# Substitutions in a minibinder against a low molecular weight phosphatase family protein from Acidobacteriota

Target sequence: MVRLTILFVCIGNSCRSPMAEAIARVLGGTMVDARSAGISPLGWVSEQTIDTLEALGYPSAGLSSKGLDEVDLGGVDIVLSLLGDRGLDHVPHSIGGRRDAWVITDPFGEDDEVYREVARELEHRIRALLSEESDLELFST

Starting binder sequence: QSDEEFREEFYERFARYRRNNPESAQRLFRRGERRARELQRRHPEQAARIKREAFLEVLHEMEQEERQ

Every structure and effect described here is a computed prediction, and none rests on a binding measurement.

## p.Gln26Asp/p.Glu33Asp

This pair is expected to hurt relative to the starting design, the initial parent. In the parent's helix 2, Gln26 lies against target Trp44, while Glu33 hydrogen-bonds to target Ser46 despite the like charge of target Glu47 nearby. The shorter aspartates may reach neither partner, but the complex is modelled too uncertainly to tell.

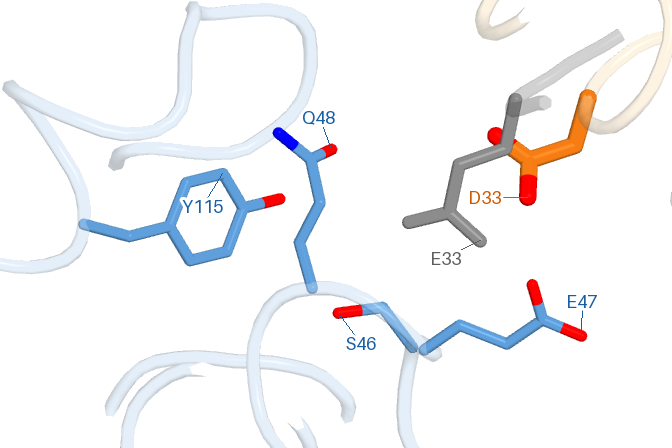
The p.Glu33Asp site near target Ser46, Glu47 and Gln48, with the old side chain in gray, the new one in orange and target residues in blue. Throughout, dashed lines are the polar contacts of just the one model drawn; only those that persist from model to model count as bonds in the text.

## p.Phe55Trp

Tryptophan at this helix 3 position is predicted to be advantageous. Phe55 touches target Phe108 and Gly109, whereas Trp55 rests on Phe108 alone, which its larger ring may cover better. Elsewhere, binder Phe10 gains contact with target Leu42, while salt bridges to target Arg86 and Glu47 are lost. The design becomes the parent.

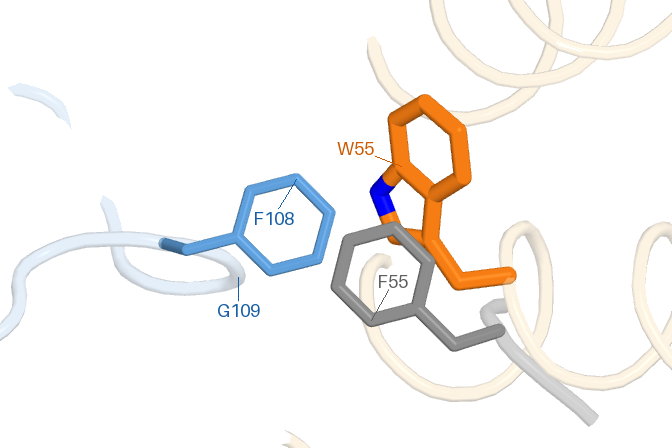
The p.Phe55Trp substitution with target Phe108 and Gly109.

## p.Arg18Ile/p.Ala48Gln

Together, these substitutions are predicted to be damaging. Arg18, in helix 1, hydrogen-bonds to the backbone of target Pro41 and lies along Gly43 and Trp44; isoleucine cannot donate that bond and touches Leu42 instead. Binder position 48, in helix 3, only grazes the target with either side chain. The arginine is the likelier source of the loss, although it is not tested alone here.

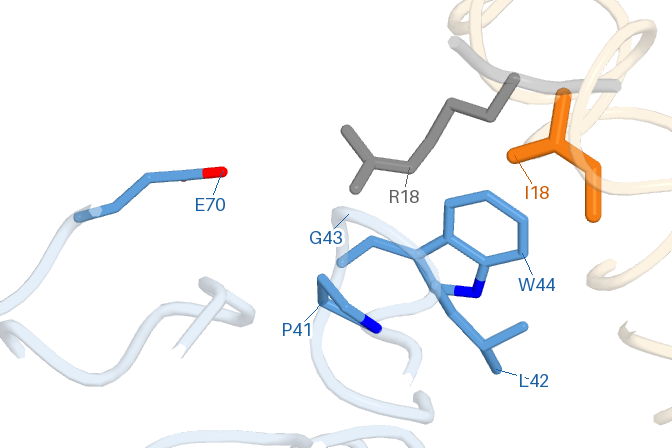
The p.Arg18Ile substitution beside target Pro41, Leu42, Gly43 and Trp44.

## p.Phe29His

Histidine here is expected to hurt greatly. The parent's Phe29 extends from helix 2 onto target Leu42 and Trp44, a hydrophobic surface that probably suits a smaller, more polar ring poorly. The variant yields no reliable binding arrangement from which to read new contacts.

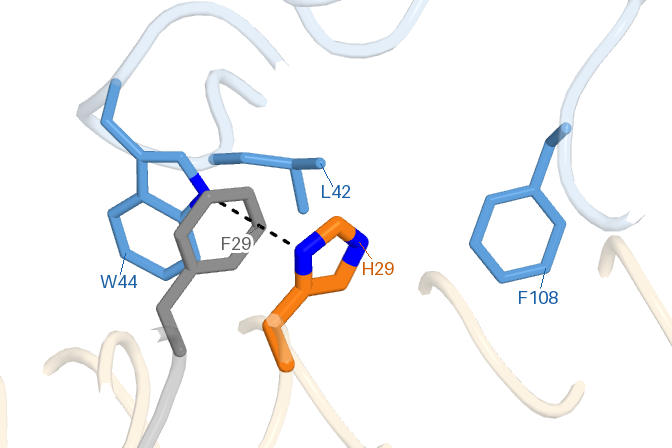
The p.Phe29His substitution with target Leu42, Trp44 and Phe108.

## p.Glu33Ser

The change to serine is predicted to be damaging. Glu33 hydrogen-bonds to the backbone of target Glu47, whereas Ser33 merely touches that residue, and binder Lys51 also loses its bond to target Gln48. Removing the repulsion between the glutamates evidently does not compensate. As aspartate also appears in an unfavorable design, side-chain reach may matter more than charge here.

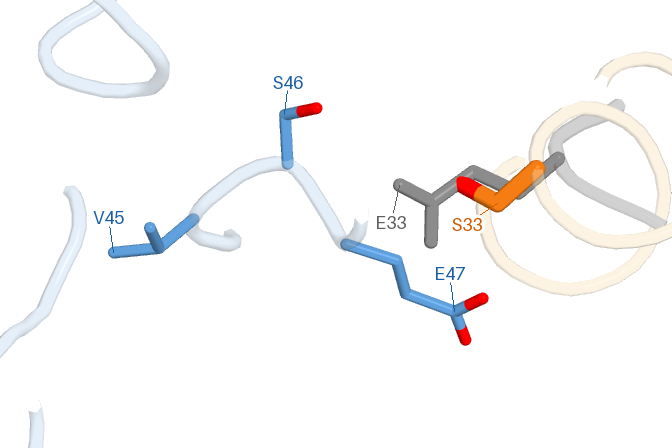
The p.Glu33Ser substitution next to target Val45, Ser46 and Glu47.

## p.Phe14Tyr/p.Ala36Arg

This combination is expected to help greatly. Ala36, in helix 2, has no stable partner, but Arg36 hydrogen-bonds to target Gln48 and to the backbone of target Gly109 and Glu110. A long, positively charged donor suits this acidic loop. In helix 1, Tyr14 retains the phenylalanine's contact with target Leu42 but not that with Trp44, and elsewhere binder Glu33 regains its bond to target Ser46. The arginine offers the more visible explanation, although neither substitution is isolated. Both pass into the new parent.

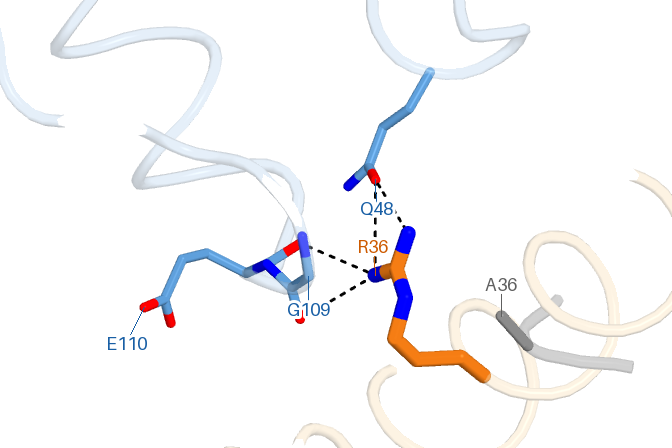
The p.Ala36Arg substitution with target Gln48, Gly109 and Glu110.

## p.Ala48Gly

Glycine at binder position 48 is predicted to be severely damaging. Ala48 has no persistent target contact in this parent, and Gly48 actually adds a backbone hydrogen bond to target Asp111. However, binder Phe29 loses target Phe108, and binder Glu33 loses target Ser46. Glycine's flexibility may unsettle helix 3 and shift the binder as a whole.

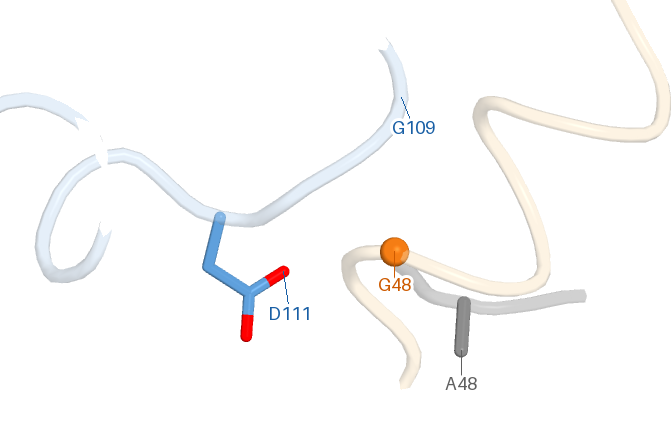
The p.Ala48Gly site near target Gly109 and Asp111, with the old binder superposed on the new pose.

## p.Lys51Ser

A large loss is expected when serine replaces this helix 3 lysine. Lys51 lies along target Gly109 and Glu110 and forms a salt bridge with the latter. Ser51, short and neutral, keeps only the Gly109 contact, which suggests that this loop needs both length and positive charge from the binder.

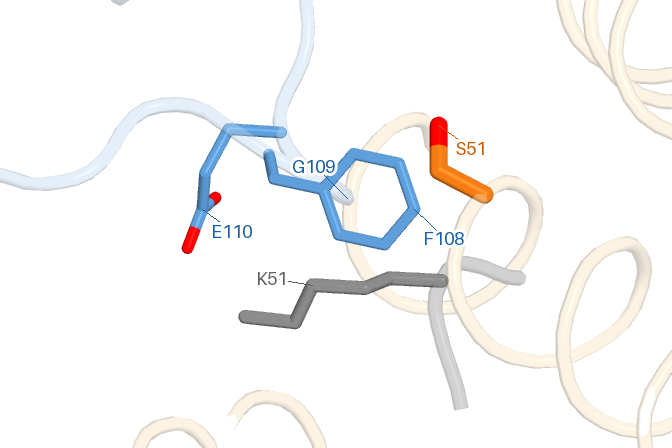
The p.Lys51Ser substitution beside target Phe108, Gly109 and Glu110.

## p.Tyr14Ile/p.Phe29Ala

Replacing both aromatic residues is expected to hurt. Ile14 still touches target Leu42, as the tyrosine does. Phe29 spans target Leu42, Trp44 and Phe108, but Ala29 reaches only Trp44. Reduced hydrophobic coverage is a plausible cause, although a contribution from position 14 cannot be excluded.

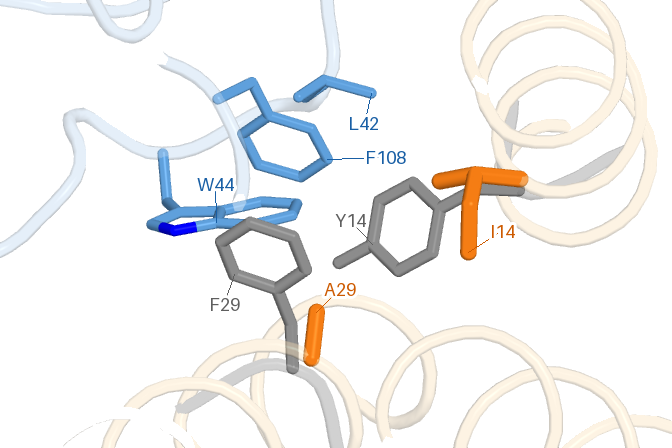
The p.Tyr14Ile/p.Phe29Ala substitutions with target Leu42, Trp44 and Phe108.

## p.Arg18Phe

This substitution is predicted to be strongly damaging. Phe18 preserves the arginine's packing against target Leu42 and Gly43, but cannot make its hydrogen bonds to the backbone of Pro41 and Leu42. Taken with the isoleucine variant, this suggests that the exposed backbone needs a donor and that hydrophobic bulk is no substitute.

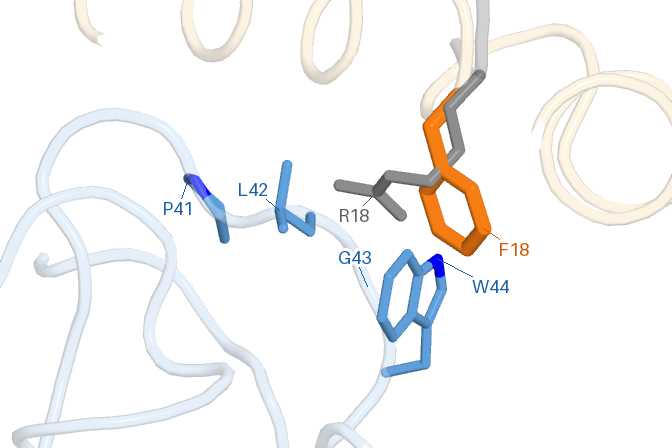
The p.Arg18Phe substitution along target Pro41, Leu42, Gly43 and Trp44.

## p.Glu12Arg

The charge reversal is predicted to be tolerated, with essentially no change. Neither glutamate nor arginine at this helix 1 position makes a lasting target contact, which probably explains the indifference. The parent keeps Glu12.

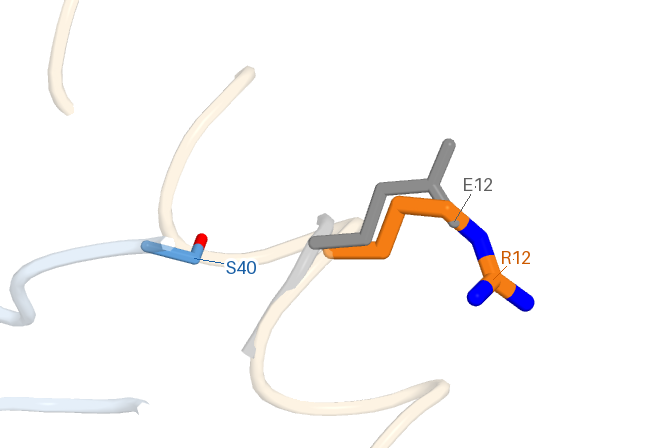
The p.Glu12Arg substitution with target Ser40.

## p.Glu12His/p.Phe29Arg

These substitutions are expected to hurt considerably. His12 only brushes target Ser40, whereas Arg29 keeps the phenylalanine's contact with target Trp44 but gives up Leu42 and Phe108. Binder Gln26 also leaves Trp44. Since position 12 tolerates arginine, the likelier cause is the charge placed on a hydrophobic patch, consistent with the other replacements of Phe29.

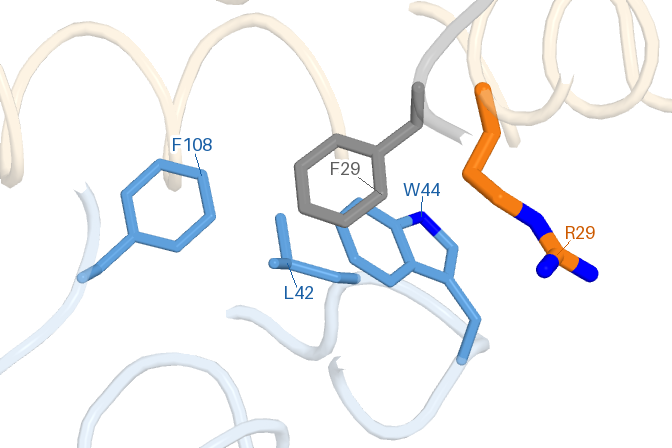
The p.Phe29Arg substitution with target Leu42, Trp44 and Phe108.

## p.Tyr11Asn

Asparagine is predicted to be highly damaging at this helix 1 position. Binder Tyr11 sets its ring against target Ile11, Leu42 and Phe108 and hydrogen-bonds to target Asp106. Asn11 only skims the site and lacks that bond, and binder Arg7 loses its salt bridge to target Glu110. Tyrosine appears to fit because it combines a broad nonpolar face with a polar tip.

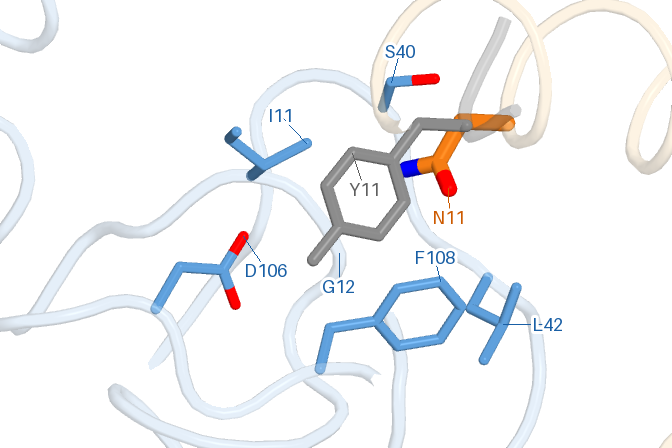
The p.Tyr11Asn substitution among target Ile11, Gly12, Ser40, Leu42, Asp106 and Phe108.

## p.Asp3Pro/p.Tyr14Phe

This pair is expected to hurt substantially. Pro3 removes an unfavorable approach of Asp3 to target Glu110, and Phe14 adds target Trp44 to its Leu42 contact, so the local contacts do not explain the result. Binder Tyr11, however, loses both target Leu42 and its bond to target Asp106. Proline may distort the start of helix 1, or the Tyr14 hydroxyl may matter; the design cannot distinguish these possibilities.

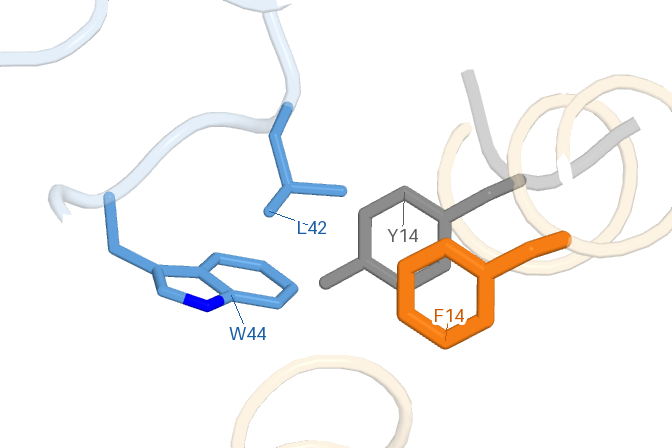
The p.Tyr14Phe substitution beside target Leu42 and Trp44.

## p.Arg7Val/p.Ala47Val

The double valine design is predicted to be very damaging. From helix 1, Arg7 lies against target Asp106 and Phe108, hydrogen-bonds to the Phe108 backbone and forms a salt bridge with target Glu110. Val7 retains only the packing against Phe108. Binder position 47 makes slight contact with target Asp111 before and after, so the lost arginine interactions are the more evident cause, though valine is also a poorer helix former at both sites.

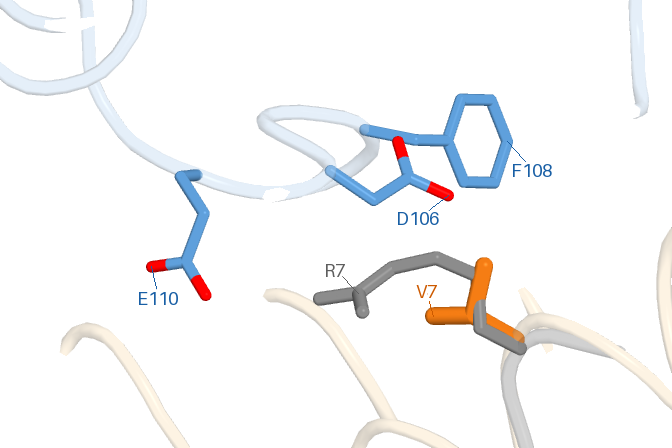
The p.Arg7Val substitution with target Asp106, Phe108 and Glu110.

## p.Arg37Tyr/p.Gln40Asn

Changing these helix 2 residues together is expected to hurt badly. Arg37 rests against target Gln48 and forms salt bridges with target Asp51 and Asp112, while Gln40 bonds to the backbone of target Gly109 and touches Asp111. Neither replacement holds a stable contact, presumably because tyrosine lacks the charge and asparagine the reach. Their shares of the loss are unresolved.

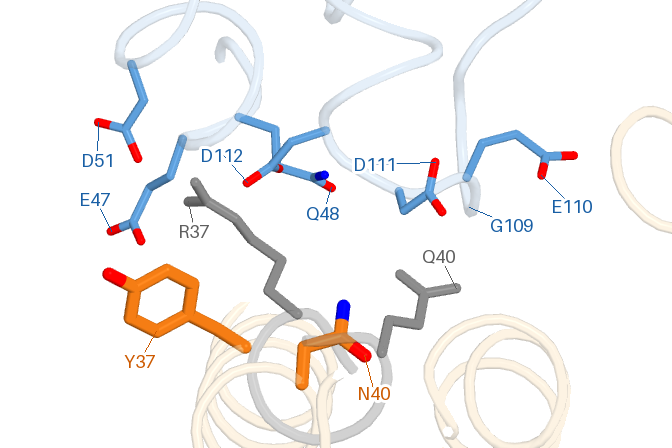
The p.Arg37Tyr/p.Gln40Asn substitutions near target Gln48, Asp51, Gly109, Asp111 and Asp112.

## p.Arg7Ala/p.Arg36Leu

Removing both arginines is predicted to be severely damaging. Ala7 keeps none of the contacts with target Asp106, Phe108 and Glu110. Leu36 still touches target Gly109 but cannot hydrogen-bond to Gln48 or the loop backbone. The result fits a need for positively charged donors here, without establishing which arginine matters more.

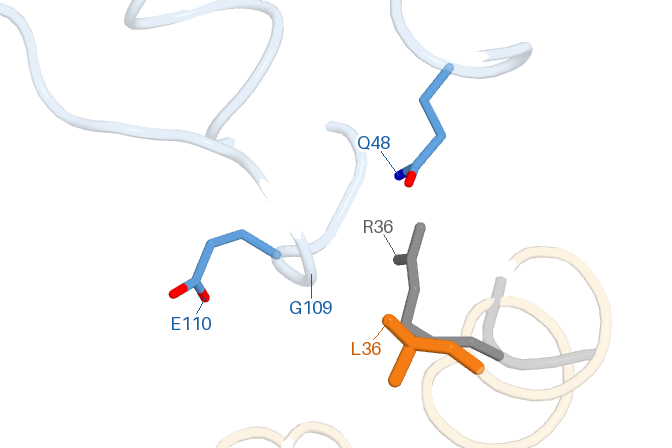
The p.Arg36Leu substitution with target Gln48, Gly109 and Glu110.

## p.Arg37Asn

This single substitution is expected to hurt greatly. Asn37 hydrogen-bonds to target Glu47, but gives up the arginine's salt bridges with target Asp51 and Asp112 and its contact with Gln48. A short, neutral amide apparently cannot replace that charge pairing, in agreement with the tyrosine variant.

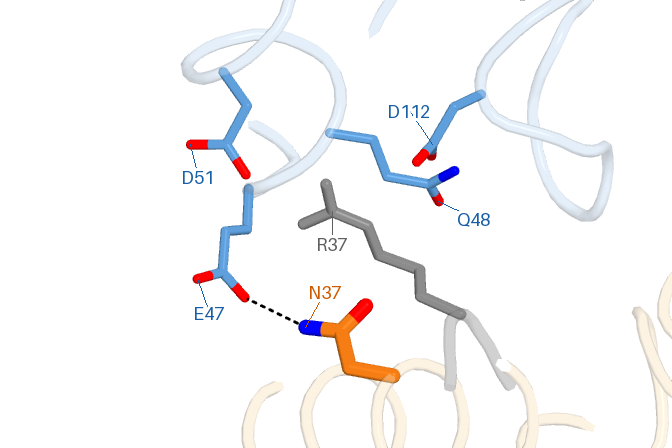
The p.Arg37Asn substitution among target Glu47, Gln48, Asp51 and Asp112.

## Final design and target preferences

The best design overall is p.Phe14Tyr/p.Ala36Arg/p.Phe55Trp. It is predicted to be far better than the starting binder, and its interface is modelled with confidence.

Final binder sequence: QSDEEFREEFYERYARYRRNNPESAQRLFRRGERRRRELQRRHPEQAARIKREAWLEVLHEMEQEERQ

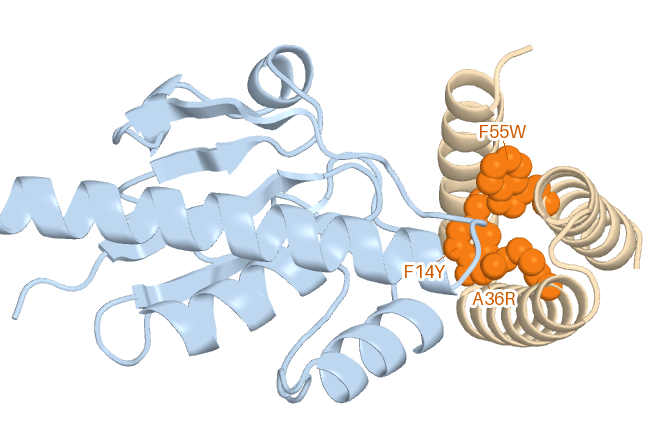
The final complex, with the target in pale blue, the binder in pale orange and side chains that differ from the start as orange spheres.

The predictions favor aromatic coverage of the hydrophobic surface formed by target Ile11, Leu42, Trp44 and Phe108. Binder Phe29 spans much of it, Tyr11 adds a hydrogen bond to target Asp106, and tryptophan is preferred to phenylalanine at position 55. Tyr14 also lies here, although its own contribution is unresolved.

Around this surface, the predictions favor long, positively charged side chains. Binder Arg37 pairs with target Asp51 and Asp112, and binder Lys51 with target Glu110, while Arg18 donates hydrogen bonds to the target backbone at Pro41 and Leu42. Arg7 and Arg36 engage the loop from target Phe108 to Glu110, though they are changed only in combinations. Binder Glu33 appears worth keeping for its reach to target Ser46 and the adjoining backbone, despite the neighboring negative charge.

The predictions disfavor small or polar replacements for binder Tyr11 and Phe29, short or nonpolar replacements for the basic residues above, and glycine at position 48 in helix 3. Binder position 12, which has no lasting target contact, is expected to accept either charge.